Substitutions in a minibinder against an Enterococcus CGNR zinc finger protein

The target was the zinc finger CGNR domain-containing protein from Enterococcus.

Target sequence: MSPQLARENFFVFVLNQIKNETVKSKEETQLQQLLLEIGEELLQAGTINELLIEKTNQTLQKRHYFDLHAQFHAGELIVTSQFSPSLSKFDRNCIEAIVSVLEALEQGPIEMKRCEQCSEWFLPYKRAKVSKFCSKKCRNRANYLINKEKNNDHH

Starting binder sequence: MSKENKIELIKLVSKRLKEKLGDDPLIKAFEKKVMEEDDDEKLKNIAYGFANFADREGYDLVVDFLEKN

Predicted complex (target, then binder):
């Protein structure tokens, strides 16, 4: 089975990991906020608008995130690109997630939602149905709580 | 998915993730989510996303593994 949403799922996973992180720097704050804004625009519109694209470009252009590096490896000259050594793991992961979602948007709009039980961002994989929940577990938990509340109602 | 299959899936993907990312909290987050996730479609989508991110060879291994299991 060929997965259709690999780049989108990577973005969504990173978005969920960073959404509540306590960040240590102004740059980490800017990248965290950018990911959240992209997530919100995908939720509302399925794509990102030109203003958010411009903000993304300006954010990525403010700093040299990648360096060209030349070295000899087994006597052969190799030129590679690599992340600047000054980038935190948080920054690198945010940038990778941004690249992933932009590459996915080249193929078309992204349908993204927030789970009504756990608040996670998720990609619904059943097109014919409006999904309120990211998983069967969250749906079952929500139904259990609704049924438990009904059973505990006053006479 | 069985616990044994989840462990094997993690071995296939996390090896490649460690080569790409080094010691990164994102790898542990991936592993925890795989072990905790009971929805097979959500679990497969997470695995495809990380395998594709890691590298092409890792992605092909995960596709083959999930088609067999």
């Amino acid at each position: 089975m060929s997965p259709q949403l690999a780049r989108e799922n990577f973005f969504v996973f990173v978005l969920n990991q960073i959404k509540n992180e306590t960040v240590k720097s102004k740059e980490e704050t800017q990248l965290q906020q950018l990911l959240l804004e992209i997530g919100e625009e995908l939720l509302q519109a399925g794509t990102i608008n030109e203003l958010l694209i411009e903000k993304t470009n300006q954010t990525l252009q403010k700093r040299h995130y990648f360096d060209l590096h030349a070295q000899f490896h087994a006597g052969e000259l190799i030129v590679t690109s690599q992340f600047s050594p000054s980038l935190s793991k948080f920054d690198r992961n945010c940038i990778e997630a941004i690249v992933s979602v932009l590459e996915a948007l080249e193929q078309g709009p992204i349908e993204m939602k927030r789970c009504e039980q756990c608040s996670e961002w998720f990609l619904p994989y059943k097109r014919a149905k409006v999904s309120k929940f990211c998983s069967k577990k969250c749906r079952n938990r929500a139904n259990y709580l609704i049924n438990k509340e009904k059973n505990n109602d006053h006479h | 998915m069985s616990k044994e299959n989840k462990i094997e899936l993690i071995k296939l993907v996390s090896k490649r993730l460690k080569e790409k990312l080094g010691d990164d909290p994102l790898i542990k987050a991936f592993e925890k989510k795989v072990m905790e996730e009971d929805d097979d479609e959500k679990l497969k989508n997470i695995a495809y996303g990380f395998a594709n991110f890691a590298d092409r060879e890792g992605y092909d291994l995960v596709v083959d593994f999930l088609e067999k299991n």

All structures and binding changes described here were predicted by computation, and none was measured.

Variant 1. Changing binder Asn52 to Asp made predicted binding much weaker. In helix 3, Asn52 had rested against target Ala6. The aspartate kept that contact and added a salt bridge to target Arg7, while a backbone hydrogen bond to target Lys89 passed from binder Leu21 to Asp23. These contacts did not explain so large a loss. The starting sequence remained the working design.

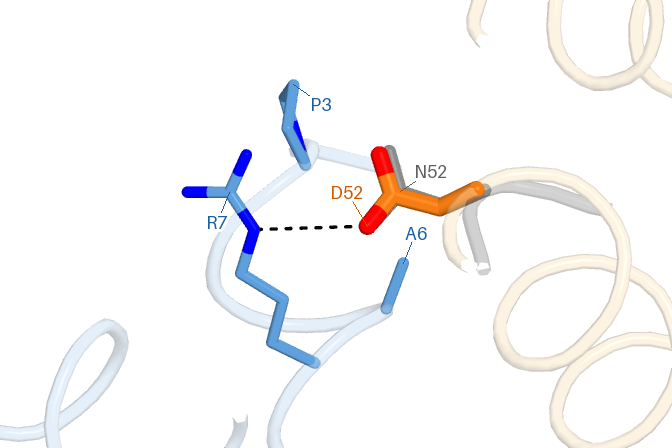
Binder Asn52 to Asp near target Pro3, Ala6 and Arg7, with the old side chain in gray, the new one in orange and target residues in blue. In every panel, a dashed line is a polar contact in that particular model; the text counts only contacts that most of the models share.

Variant 2. Binder Asn52 to Ala was also expected to hurt badly. The substitution removed the amide from the side chain that had met target Ala6, and the binder could no longer be placed reliably. A methyl group may have been too small to cover this part of the target.

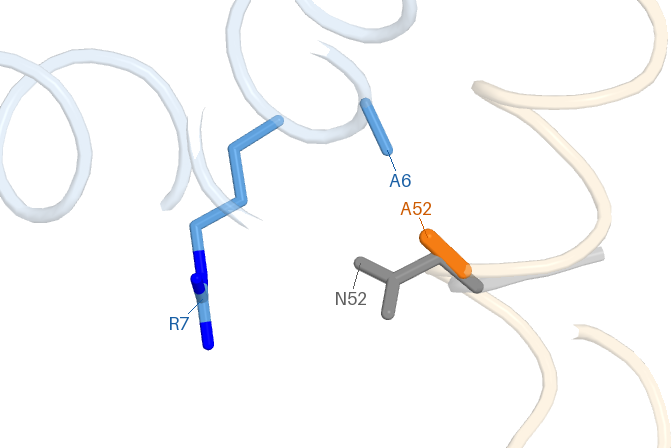
Binder Asn52 to Ala, shown with target Ala6 and Arg7.

Variant 3. With Glu41 to Lys, the binder was far less likely to bind, by the model. The glutamate, in helix 3, had lain against target Tyr125, but the lysine variant gave no trustworthy complex to compare. Several lysines and arginines follow Tyr125 in the target sequence, so reversing the charge may have introduced repulsion.

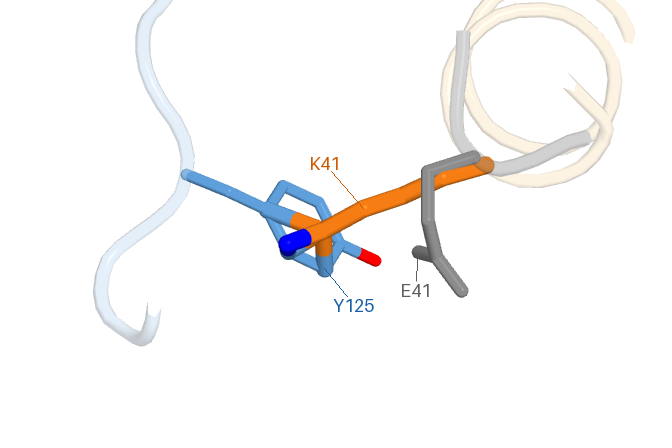
Binder Glu41 to Lys beside target Tyr125.

Variant 4. Binder Tyr48 to Phe was far inferior to the working design by the score. This helix 3 tyrosine had touched target Pro3. Phenylalanine lacks only the hydroxyl, yet the binding arrangement became uncertain. The hydroxyl apparently mattered, although the original contact did not show why.

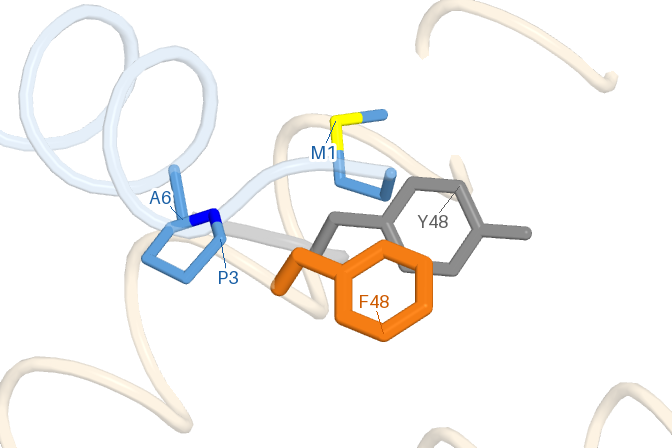
Binder Tyr48 to Phe, with target Met1, Pro3 and Ala6.

Variant 5. Binder Ile46 to Leu sharply reduced predicted binding. Both isomers contacted target Phe13 from helix 3. Elsewhere, the backbone hydrogen bond of binder Leu21 moved from target Lys89 to Arg92, the backbone of binder Asp23 bonded to Lys89, and binder Asp24 formed a salt bridge with Arg92. Moving the side chain's branch point may have disturbed the fit around Phe13, but the contacts offered no clear cause.

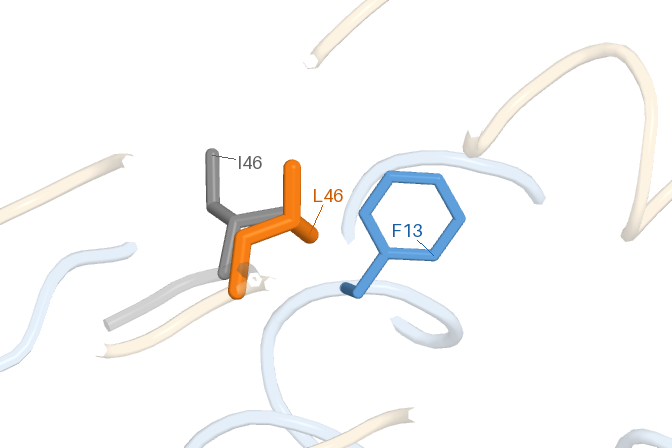
Binder Ile46 to Leu next to target Phe13.

Variant 6. After binder Glu41 to Arg, predicted binding was much weaker. Arginine still reached target Tyr125, as glutamate had, but the binder shifted on the target. Both positive replacements had now fared poorly, suggesting that the charge at this position mattered beyond simple contact with the ring.

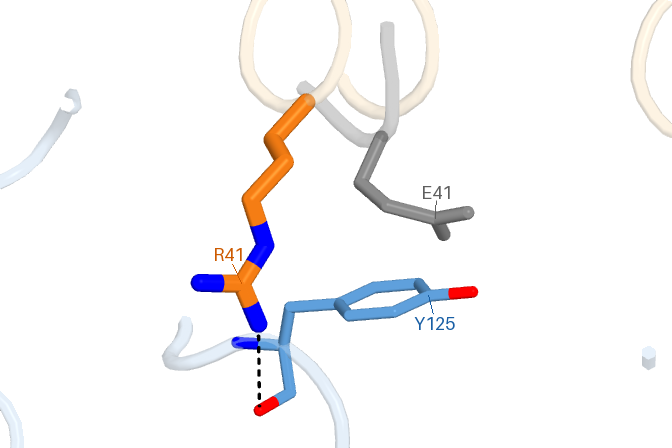
Binder Glu41 to Arg, shown with target Tyr125.

Variant 7. Binder Gly49 to Met was expected to hurt severely. The glycine, in helix 3, had only grazed target Asn9, Phe10 and Ala6, and with methionine no dependable binding arrangement emerged. The sparse contact probably marked a close approach between helices, with too little room for a long side chain.

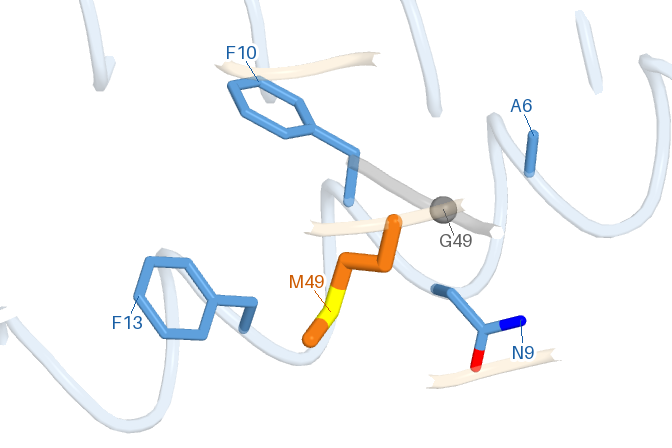
Binder Gly49 to Met among target Ala6, Asn9, Phe10 and Phe13.

Variant 8. Binder Asn52 to Tyr improved predicted binding. Where asparagine had met only target Ala6, tyrosine spread across target Pro3, Ala6 and Arg7 and hydrogen bonded to Arg7. Binder Tyr48 also gained contact with target Gln4. The broad ring seemed to cover the start of the target helix in a way that asparagine, aspartate and alanine could not. This variant became the working design.

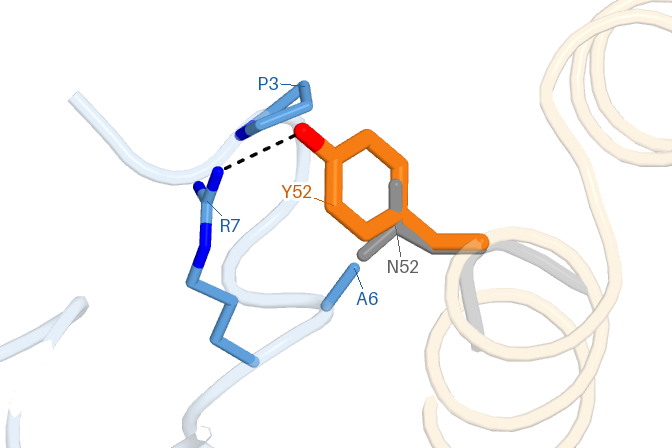
Binder Asn52 to Tyr, with target Pro3, Ala6 and Arg7.

Variant 9. Binder Lys42 to Arg was far inferior by the score to the new working design. From helix 3, lysine had made a salt bridge with target Glu120 and a backbone hydrogen bond to target Tyr125. Arginine instead leaned on target Cys134 and hydrogen bonded to its backbone. Binder Asp39 lost its contacts with target Ser135 and Lys136, and binder Leu21 lost its bond to target Lys89. The charge was conserved, so the longer, broader side chain probably upset this polar network.

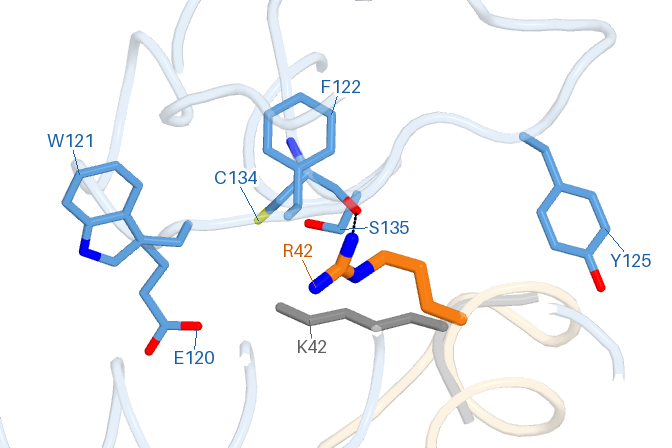
Binder Lys42 to Arg, with target Glu120, Trp121, Phe122, Tyr125, Cys134 and Ser135.

Variant 10. Leu26 to Phe left the binder much less likely to bind, by the model. The leucine, in helix 2, had nestled among target Phe10, Phe13, Val14 and Asn93. The variant had no well-defined position on the target, perhaps because a rigid, larger ring could not fit a site enclosed by those neighbors.

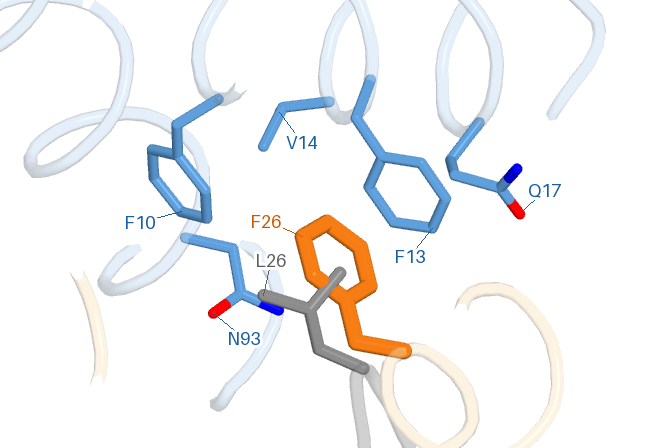
Binder Leu26 to Phe among target Phe10, Phe13, Val14, Gln17 and Asn93.

Variant 11. With binder Asp39 to Ile, predicted binding was greatly reduced. This loop aspartate had touched target Ser135 and hydrogen bonded to target Tyr125 and the backbone of target Lys136. The variant's placement was too uncertain to assign new contacts. An isoleucine side chain cannot make those hydrogen bonds, which plausibly accounted for the loss.

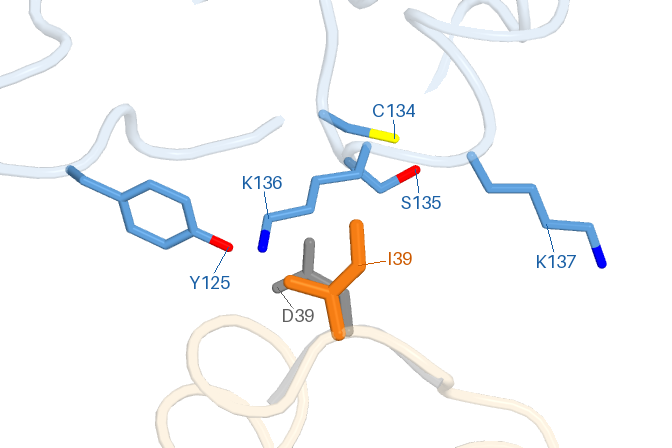
Binder Asp39 to Ile, with the variant laid onto the earlier design's pose beside target Tyr125, Cys134, Ser135, Lys136 and Lys137.

Variant 12. Binder Ala29 to Met gave much weaker predicted binding. The alanine, in helix 2, had sat against target Phe13 and Gln17, and the model could not settle on a complex for the variant. The methyl group may already have filled the available space.

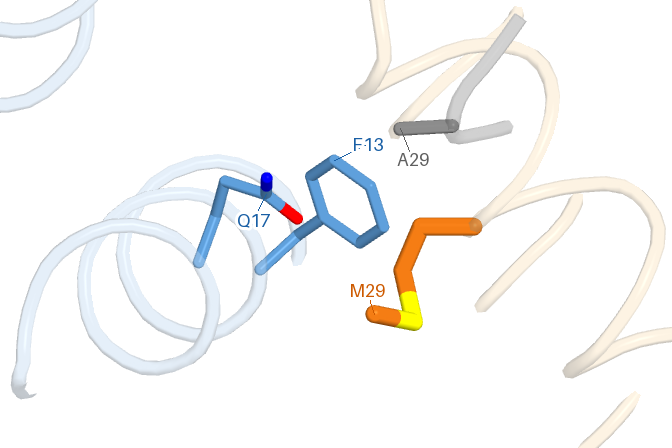
Binder Ala29 to Met beside target Phe13 and Gln17.

Variant 13. Binder Tyr52 to Trp left predicted binding essentially unchanged. Tryptophan covered target Pro3, Ala6 and Arg7 as tyrosine had, but without the hydrogen bond to Arg7. Binder Asp39 also lost its hydrogen bond to target Tyr125. The similar outcome suggested that aromatic coverage mattered more here than the bond to Arg7. The working design kept Tyr52.

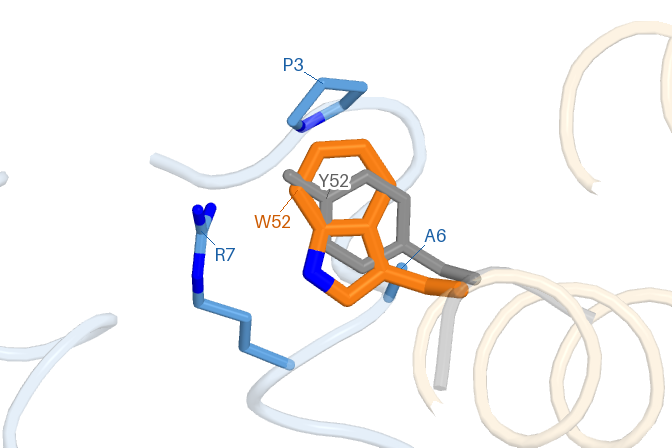
Binder Tyr52 to Trp, shown with target Pro3, Ala6 and Arg7.

Variant 14. With binder Phe50 to Met, predicted binding was stronger. Both side chains reached from helix 3 to target Phe10 and Phe13. In the variant, binder Phe30 also met target Phe13, and binder Lys42 touched target Cys134. Binder Arg56 came close to target Arg7, a potentially unfavorable pairing of like charges. Flexible methionine may have let the surrounding hydrophobic residues settle together more closely. The substitution joined Tyr52 in the working design.

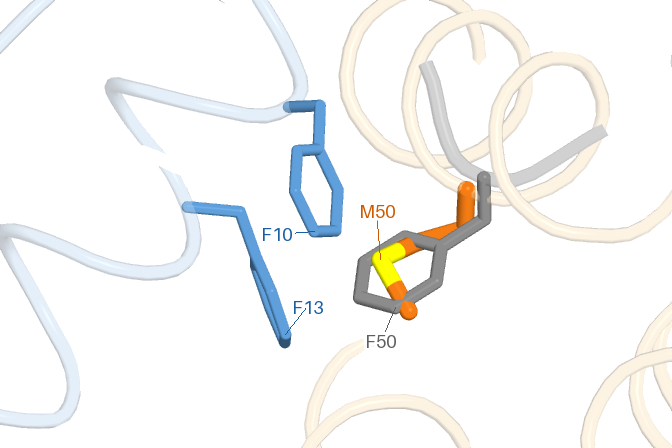
Binder Phe50 to Met next to target Phe10 and Phe13.

Variant 15. Binder Asp23 to Tyr was expected to hurt greatly. The loop aspartate had bonded through its backbone to target Lys89. Tyrosine instead hydrogen bonded to target Glu21 and lay against target Lys89, Phe90 and Asn93. In helix 4, however, binder Arg56 lost a salt bridge with target Glu103, and binder Tyr59 lost both its hydrogen bond to the backbone of target Pro3 and its packing against target Gln4. The local gains appeared to come at the expense of another part of the interface.

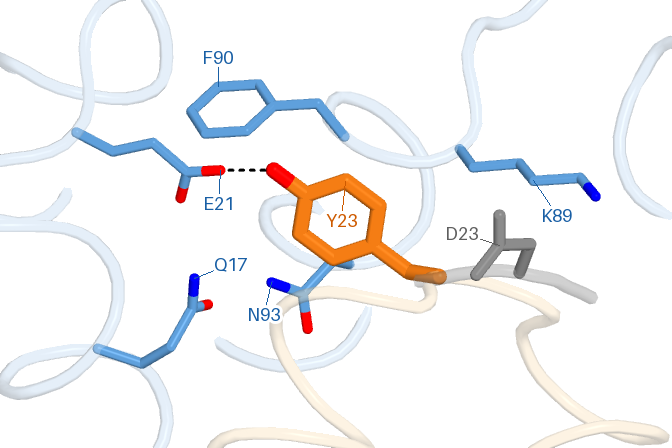
Binder Asp23 to Tyr, with the old binder laid onto the new pose beside target Gln17, Glu21, Lys89, Phe90 and Asn93.

Variant 16. Binder Ala29 to Ile was inferior to the working design by the score. Isoleucine kept alanine's contacts with target Phe13 and Gln17, but binder Leu26 parted from target Phe10 and Val14, and binder Phe30 from target Phe13. As with methionine at this position, the added bulk probably held helix 2 away from the target.

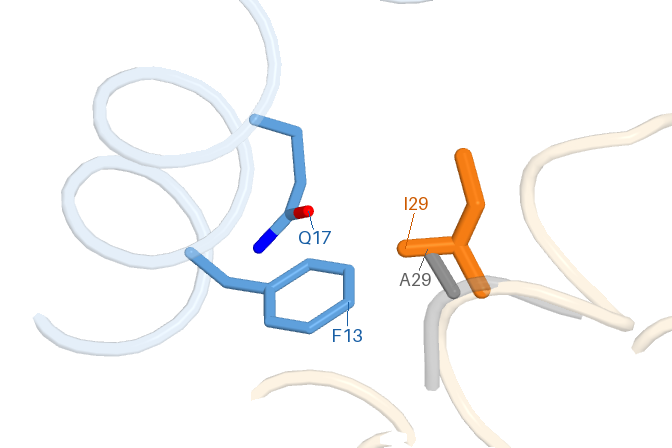
Binder Ala29 to Ile, with target Phe13 and Gln17.

The best design was variant 14, carrying Asn52 to Tyr and Phe50 to Met. Its predicted binding was much stronger than that of the starting binder, and its interface was modelled with confidence.

Final binder sequence: MSKENKIELIKLVSKRLKEKLGDDPLIKAFEKKVMEEDDDEKLKNIAYGMAYFADREGYDLVVDFLEKN

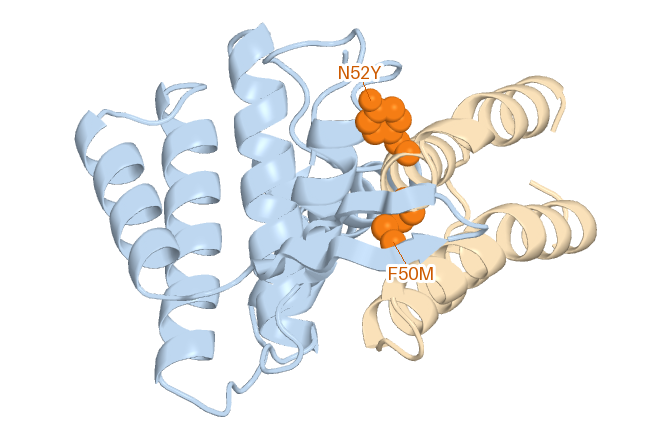
The whole final complex, with the target in pale blue, the binder in pale orange and the changed side chains, binder Met50 and Tyr52, as orange spheres.

Taken together, the predictions favored a closely fitted hydrophobic center around target Phe10 and Phe13, supplied by binder Leu26, Ala29, Phe30, Ile46 and Met50. Shape appeared to matter as much as hydrophobicity. The binder did best with leucine at 26, isoleucine at 46 and flexible methionine at 50, while Ala29 and Gly49 were best left small. Against target Pro3, Ala6 and Arg7, the model preferred a large aromatic residue at binder position 52, either tyrosine or tryptophan, and nearby binder Tyr48 was better with its hydroxyl.

Around that center, the predictions favored keeping the binder's polar residues: Asp39 for hydrogen bonding to the backbone of target Lys136, Glu41 beside target Tyr125, Lys42 paired with target Glu120, and Asp23 in the loop by target Lys89. They argued against added bulk at binder positions 23, 26, 29 and 49, a hydrophobic side chain at 39, positive charge at 41, arginine at 42, and a small or acidic residue at 52.